Side-chain changes in a minibinder against a DUF7793 domain

The surface that the binder covers is largely helical. One stretch of helix exposes leucine, isoleucine, methionine and aromatic side chains among basic residues, and a second helix lies nearby with adjoining strands and loops. This surface belongs to a DUF7793 domain-containing protein from Bacteroidota, and the binder is a four-helix minibinder of 94 residues.

The target sequence, which may be one domain of the protein, is: MSIYPNFKLCKTFPYGSIYKHDTRNIAMVVYAVDATIDLEEAQQIVQEVKSIVDINKNLFGVTMTLKGSTATEKARNFFANDKFSQEITKAMALVIHQLPQRLMLKIYLKFNKPKSPIKAFKSLSSAMNWINTIEHSLIKEHDEIYS

The starting binder is: SPELTPEQRAEYKRRIRAILEQAKDAGFGLTDDQITDDFIEDLFEELADDANNNFDKGVRLVQAAHNLYLRILKRILENGPFSAGELLQAIIFD

Here is the predicted structure of the unmutated complex.
């Protein structure tokens, strides 16, 4: 049983927890308060996500960073170059409670256009609403191609 | 809390514009064409909502965003330029 609606807890690490949506191909990583993510931790997170999702379906990601979580240079570099996240995930919602990070992210996204949509939100609820719109538009696009 | 006055709204937007101009000058890839009134309004709306229209809180939040930008710049100066992906991760992981 999970404290996040419609998400099931799949794995807990000291530095964060990984959830899967009950019925949809959505993985969520919640980084623990004051966690420090080094290379090994980053690799474990990606490996666990791969083990719980269906790579043959549209995959959506949610990343939630709790206060004080940080990553080393090696971990940041690993995430930046990880082909699973860059090639497989159709959209990534970032749940970032701190306004300074959300503002900086909006500025980043103005001039850096990622291959797949990325957007920041104050809450999981608003992140899920956005993922719903992306998922719906992919369904429409599929129907138009094969109808 | 009372709504922000027109003068307070203008001050928030002026401070947001200052951060954007500094990011442009530091080579984050922003151009003058991307620093638009609509973009500043979008950032302002999120700031005002998060501050619950409390002017002093909003000023502190803008300063915190500026300080985050300065920390990222310091990392670039010490370690060399980030790729776009590494910059994203630096923002996500405070």
């Amino acid at each position: 049983m999970s404290i996040y609606p419609n998400f099931k807890l799949c794995k807990t690490f000291p530095y964060g927890s990984i959830y899967k949506h009950d019925t949809r191909n959505i993985a969520m990583v919640v980084y623990a308060v004051d966690a420090t993510i080094d290379l090994e931790e980053a690799q474990q997170i990606v490996q666990e996500v791969k083990s719980i999702v269906d790579i043959n379906k549209n995959l959506f990601g949610v990343t939630m960073t709790l206060k004080g979580s940080t990553a080393t240079e090696k971990a940041r570099n690993f995430f930046a170059n990880d082909k699973f996240s860059q090639e497989i995930t159709k959209a990534m919602a970032l749940v970032i409670h701190q306004l300074p990070q959300r503002l900086m992210l909006k500025i980043y996204l103005k001039f850096n256009k990622p291959k797949s949509p990325i957007k920041a939100f104050k809450s999981l609820s608003s992140a899920m609403n956005w993922i719903n719109t992306i998922e719906h538009s992919l369904i429409k696009e599929h129907d138009e191609i094969y109808s | 809390s009372p709504e922000l006055t027109p003068e307070q709204r203008a001050e928030y937007k002026r401070r947001i514009r200052a951060i954007l101009e500094q990011a442009k000058d530091a080579g984050f890839g922003l151009t003058d064409d991307q620093i638009t009134d609509d973009f500043i309004e979008d950032l302002f709306e999120e700031l005002a909502d998060d501050a619950n229209n409390n002017f002093d809180k909003g000023v502190r939040l803008v300063q915190a965003a500026h300080n985050l930008y300065l920390r990222i710049l310091k990392r670039i100066l010490e370690n060399g330029p980030f790729s776009a992906g590494e910059l994203l991760q630096a923002i996500i992981f405070d």

All structures and shifts in binding described here are computed, and none has been checked by measurement. Each round alters the parent, meaning the best design so far, and is judged against it. Changes always refer to binder residues.

In the first round, the variant carrying A64V and I92F is predicted to behave as a severely compromised binder. In the parent, A64 in helix 3 rests against target P100, while I92 in helix 4 touches target L94 and makes a backbone hydrogen bond to target Q101. The variant cannot be placed reliably on the target. Both changes add bulk, so crowding is plausible, but neither can be blamed alone.

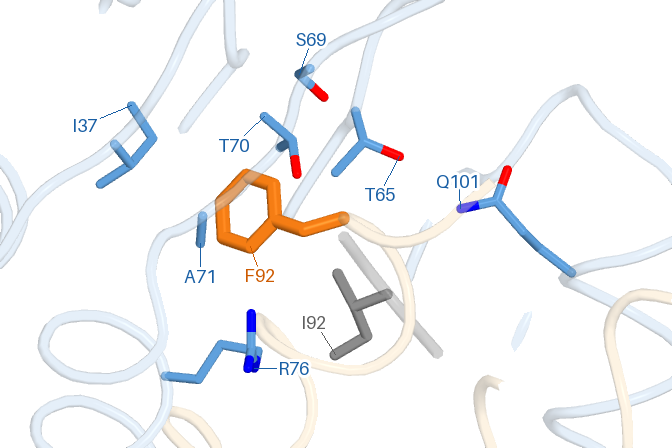
I92F laid onto the parent's pose near target T65, R76 and Q101, with the old side chain gray, the new one orange and target residues blue. In every panel, a dashed line is a polar contact in that particular model; the description keeps to bonds found in a majority of the models.

The next change, L88I, is flagged as lowering predicted affinity. Either side chain at this helix 4 position meets target Y108, but the binder's neighboring I91 loses its contact with that ring, despite small gains elsewhere. Isoleucine has the volume of leucine but branches closer to the backbone, which suggests that shape matters here.

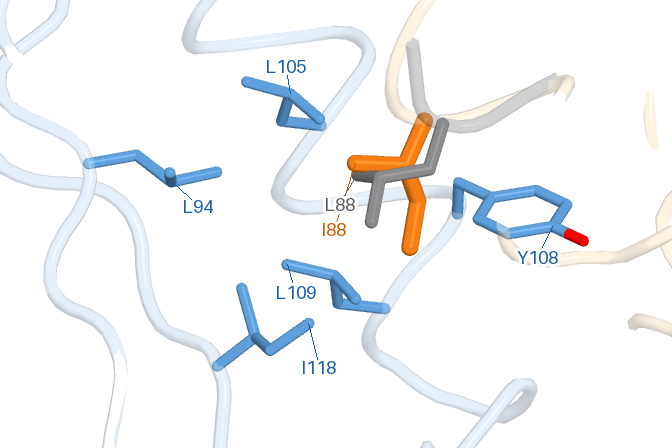
L88I among target L94, L105, Y108 and I118.

For L88F, the call is that predicted binding is down. Phenylalanine keeps the contact with target Y108 and also reaches target L94, L105 and I118, so the contacts do not explain the decline. Touching more of a hydrophobic surface need not mean fitting it better.

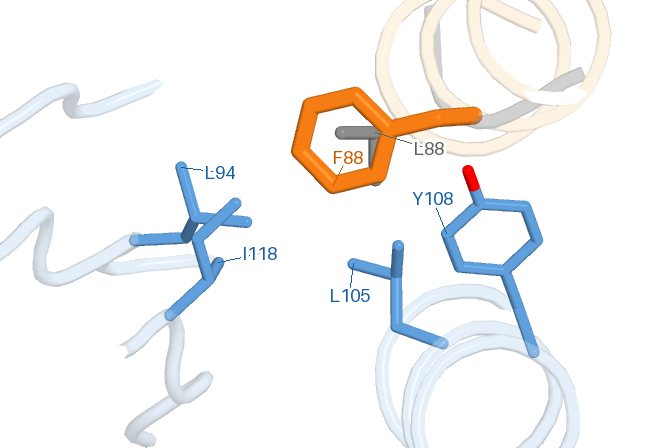
L88F with target L94, L105, Y108 and I118.

Together, A84L and L88V are computed to be unfavorable for binding. In helix 4, L84 lies against target Y108, N112 and P114, but the backbone hydrogen bond from A84 to Y108 is gone. V88 touches target L105 and Y108, and the binder's I91 again loses Y108. The two effects cannot be separated, although the result fits a preference for leucine at 88.

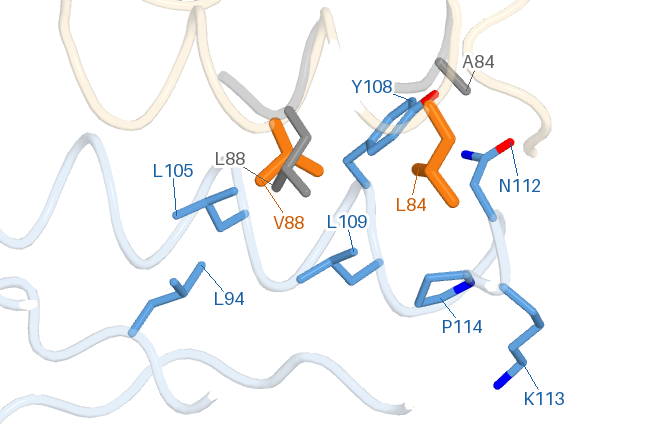
A84L and L88V near target L105, Y108, N112 and P114.

The variant with A65L and E86Q behaves in the predictions as an improved binder. A65 in helix 3 reaches only target P100, whereas leucine extends to L103 and M104 as well. The binder's E46 and L47 also pick up target L103, while its L43 loses that contact and its Y69 loses M104. In helix 4, Q86 preserves the hydrogen bond that E86 makes to target N77. Better coverage of a nonpolar patch is an attractive explanation, though removing the charge at 86 may contribute. Both changes pass into the new parent.

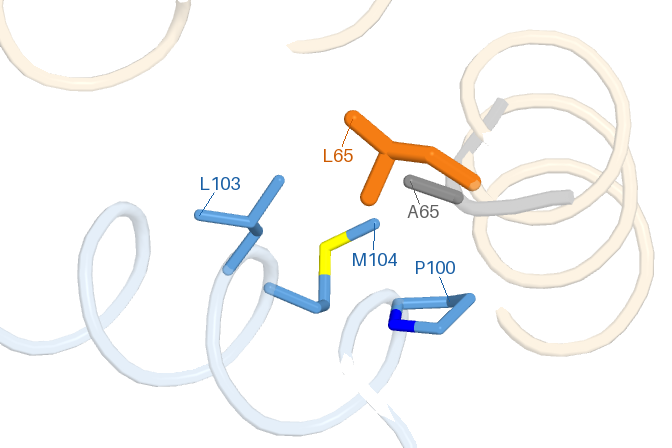
A65L beside target P100, L103 and M104.

Predicted affinity falls sharply with D50E and L65D. The parent's D50, in helix 2, touches target L99, and its L65 covers target P100, L103 and M104, but the variant yields no dependable model of the complex. D50E merely lengthens an acidic side chain, whereas L65D puts a charge against nonpolar groups that cannot replace its surrounding water. The latter is therefore the likelier cause.

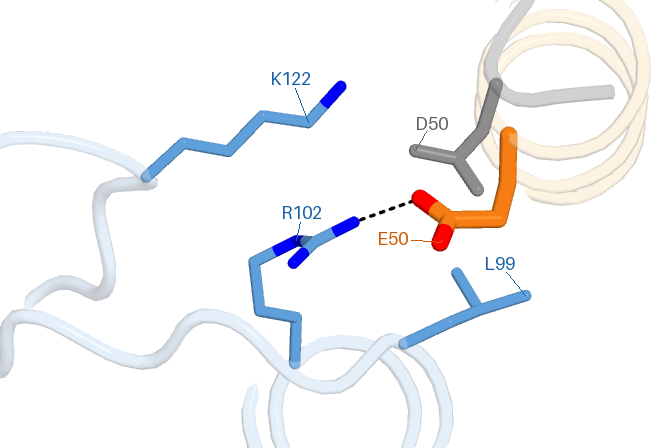
D50E near target L99, R102 and K122.

With E46I, the prediction is that binding is down. Glutamate at this helix 2 position lies along target L99 and L103 and forms a salt bridge with K106. Isoleucine touches L103 and K106 but gives up both L99 and the salt bridge. A site where charged and nonpolar surface meet may suit a long, flexible, polar side chain better than a short, branched one.

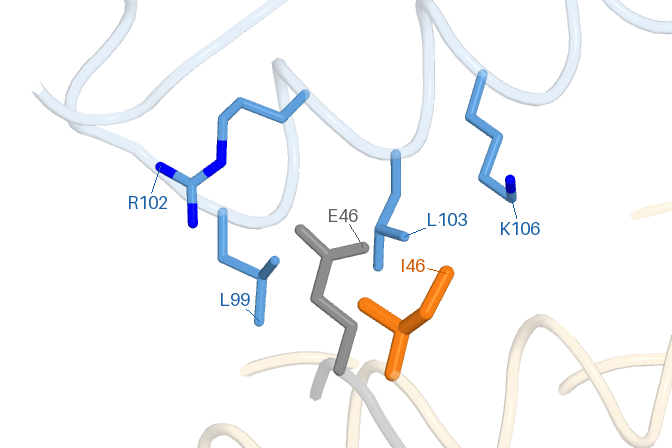
E46I with target L99, R102, L103 and K106.

The pairing of F39K and D42S, both in helix 2, is predicted to be strongly unfavorable. F39 spans target I107 and the hydrocarbon stems of K106 and K110, and D42 forms a salt bridge with K106. In the variant, K39 lies against target K110 and F111, S42 hydrogen-bonds to K110, and the binder's L20 loses target I107. The helix appears to shift, plausibly because it loses an aromatic anchor and becomes more positive opposite a lysine-rich surface.

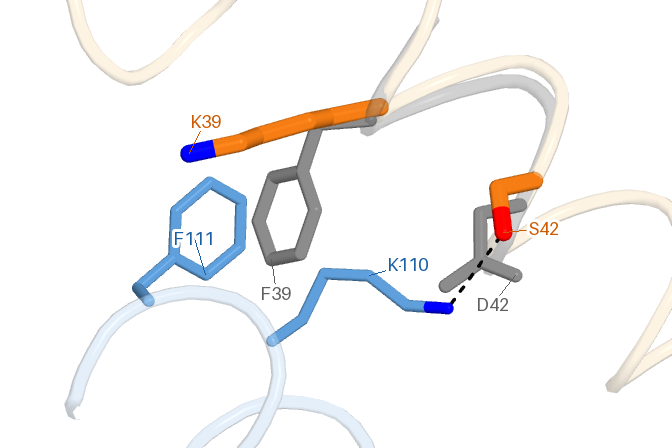
F39K and D42S near target K110 and F111, with the old binder laid onto the new pose.

The variant combining L68Y and R75L in helix 3 is modelled as a weaker binder. Tyrosine meets the same target residues as leucine, namely P100, Q101 and M104. L75 removes a positive charge close to target R76 and only grazes that residue. Relieving the repulsion might be expected to help, but the binder also loses the A64 contact with P100, the D94 contact with Q101 and the F93 backbone hydrogen bond to target T70. The larger ring at 68 may disturb this packing, though it is not tested alone.

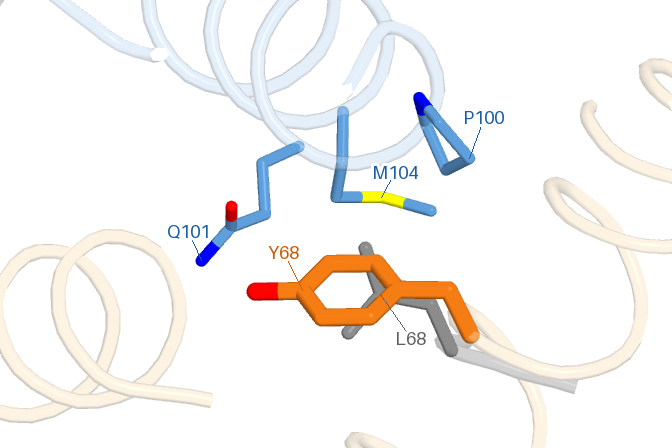
L68Y against target P100, Q101 and M104.

The next round, D50E with A84P, registers a rise in predicted affinity. E50 keeps the contact with target L99 and adds a salt bridge to K122, although the binder's E46 loses L99. P84 retains the backbone hydrogen bond to target Y108. The longer acid may reach the basic residues more easily, and proline may steady the start of helix 4, so the credit cannot be divided. Both changes are carried forward, and this tolerance of E50 points further toward L65D as the cause of the earlier collapse.

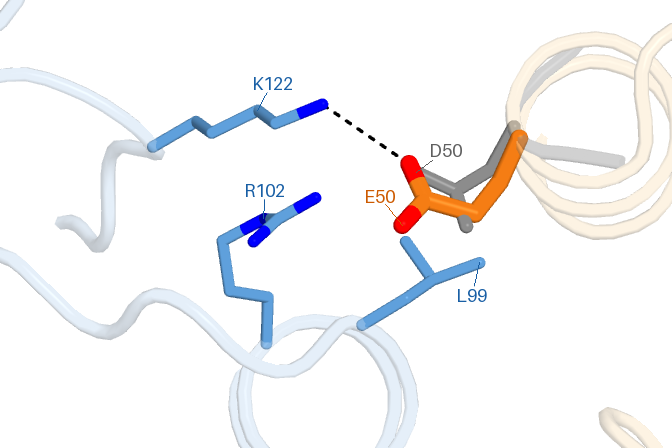
D50E alongside target L99, R102 and K122.

For F39K with A64L, the computed call is that binding is far down. K39 touches only target F111, abandoning K106, I107 and K110, while L64 still meets target P100. The binder's L20 again loses I107, and its D42 loses the salt bridge to K106. Lysine at 39 has now accompanied a large decline with two different partners, which implicates the loss of phenylalanine without clearing A64L.

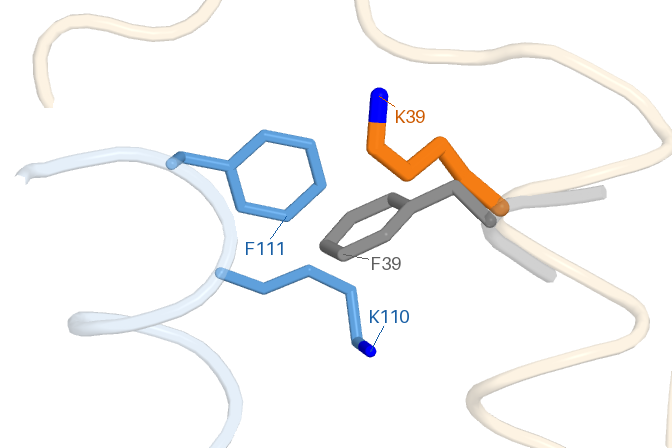
F39K near target K110 and F111, with the old binder laid onto the new pose.

A23M is predicted to be favorable for binding to the target. Alanine at this helix 1 position makes no consistent contact, whereas methionine reaches target M104 and I107, and the binder's I91 gains a contact with target Q101. Because the change is made alone, the benefit can be assigned to it. The flexible nonpolar chain probably fills space left open over the hydrophobic face of the target helix. M23 joins the parent.

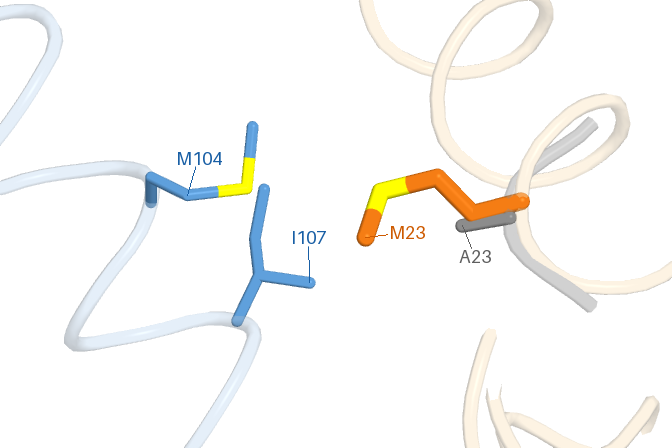
A23M with target M104 and I107.

The variant bearing L68Y and R75Y is expected to be a much poorer binder. Y68 again keeps the contacts with target P100, Q101 and M104, and Y75 replaces the repulsion from target R76 with a hydrogen bond. Farther away, the binder's L30 loses target K110, its Q34 loses a hydrogen bond to the K110 backbone, and its L87 loses target F111. The local contacts do not account for the decline. Tyrosine at 68 and removal of R75 occur together in both rounds, so either could be responsible.

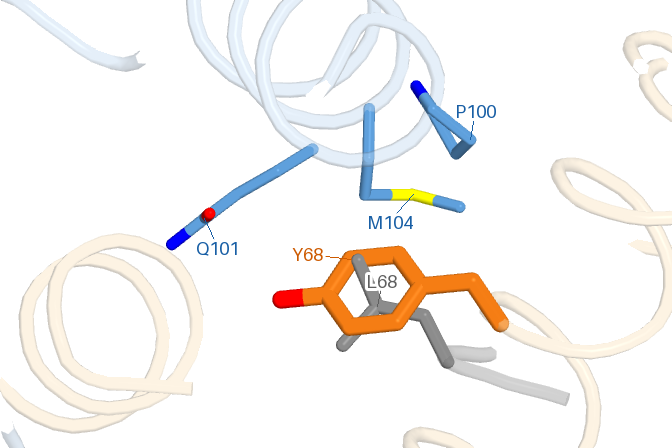
L68Y next to target P100, Q101 and M104.

Predicted affinity is essentially flat for L20I. Both side chains contact target I107 from helix 1, and new contacts elsewhere, including a salt bridge from the binder's E46 to target R102, bring no net benefit. This site seems less sensitive to branching than position 88. The parent keeps its leucine.

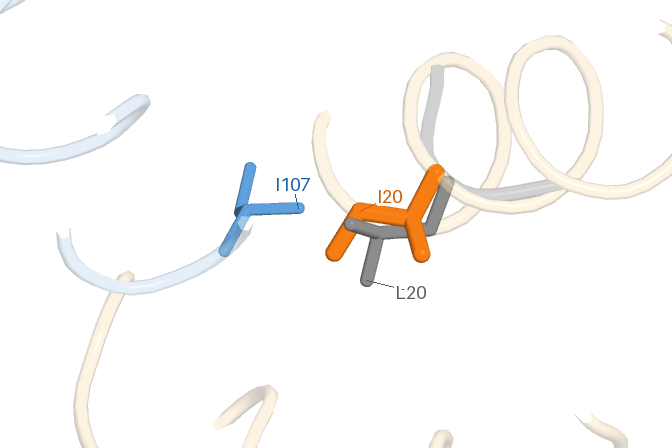
L20I beside target I107.

The call for L68M with G85F is that modelled binding stays about level. Methionine preserves the contacts with target P100, Q101 and M104. In helix 4, G85 only skims target A80 and Y108, whereas phenylalanine lies against the target's A80 and Q86, and the binder's I91 loses its packing against Q101. Both changes may be tolerated, or their effects may cancel. Neither is retained.

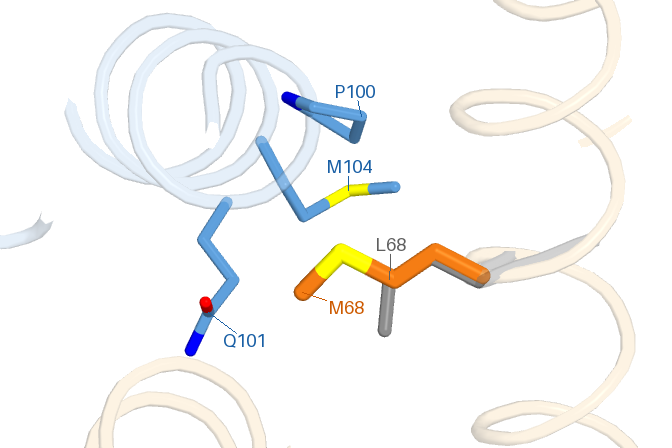
L68M with target P100, Q101 and M104.

L43E combined with D94L is computed to be highly unfavorable. L43 in helix 2 lies against target K106 and I107, whereas glutamate makes only glancing contact with these and with L103. The binder's terminal residue touches target Q101 as either aspartate or leucine. The binder also loses the F28 contact with F111, the L30 contact with K110 and the E50 salt bridge to R102. Despite the nearby lysine, position 43 appears to need nonpolar packing, though D94L may share the blame.

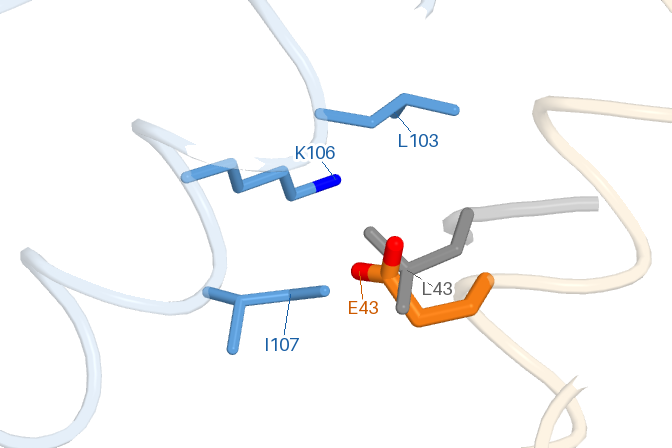
L43E near target L103, K106 and I107.

The variant with L43I and E46R is predicted to bind about as well as the parent. I43 keeps target I107 and exchanges K106 for L103, consistent with a need for nonpolar character. R46 lies along target L103 and K106 but replaces the salt bridge with a close approach of like charges. That bridge therefore seems dispensable in this setting, perhaps because arginine remains long and flexible, or because a new salt bridge from the binder's R75 to target E73 compensates. The parent is unchanged.

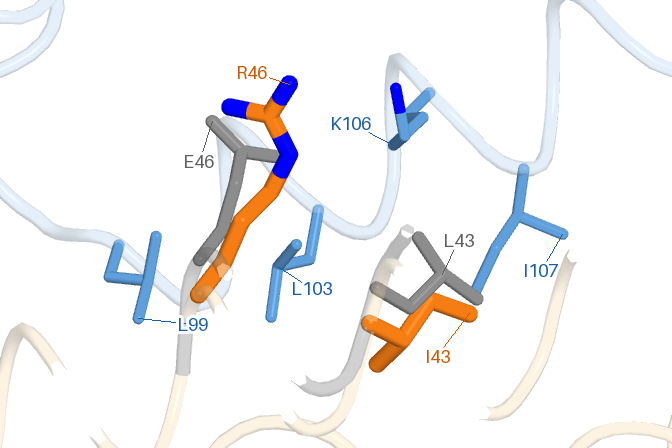
L43I and E46R among target L99, L103, K106 and I107.

The best design overall carries A23M, D50E, A65L, A84P and E86Q. Its interface is modelled with confidence, and it is predicted to bind far better than the starting design.

Its sequence is: SPELTPEQRAEYKRRIRAILEQMKDAGFGLTDDQITDDFIEDLFEELADEANNNFDKGVRLVQALHNLYLRILKRILENGPFSPGQLLQAIIFD

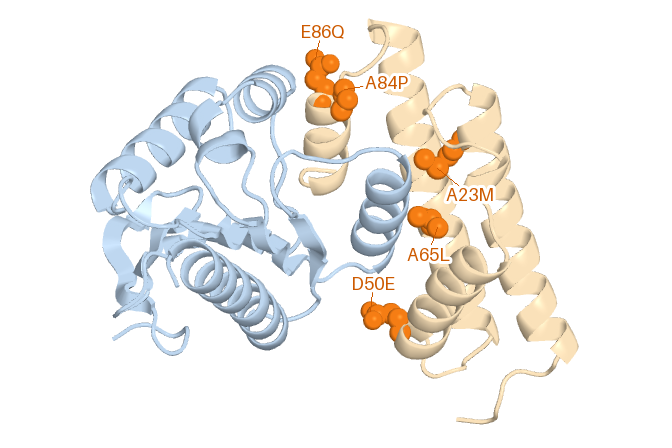
The final complex, with the target pale blue, the binder pale orange and side chains that differ from the start shown as orange spheres.

On this target, the predictions favor nonpolar coverage of the helix running from L99 to F111. On the binder, this means methionine at 23 over target M104 and I107, leucine at 65 over P100, L103 and M104, phenylalanine at 39, leucine or isoleucine at 20 and 43, and leucine or perhaps methionine at 68. Against target Y108, they favor leucine at 88 and a preserved backbone hydrogen bond from position 84. Acidic residues at 42, 46 and 50 complement target K106, R102 and K122, although arginine is tolerated at 46 alongside I43. Binder Q86 bonds to target N77, and I91, I92 and F93 carry the modelled interface around target Q101 and F79, though none of these is varied alone.

The predictions disfavor isoleucine at 46 and either isoleucine or phenylalanine at 88. On the less certain evidence of paired changes, they also disfavor charges at 39, 43 and 65, larger residues at 64 and 92, and tyrosine at 68 combined with loss of R75. Added bulk is best supported where a small side chain leaves hydrophobic target surface uncovered.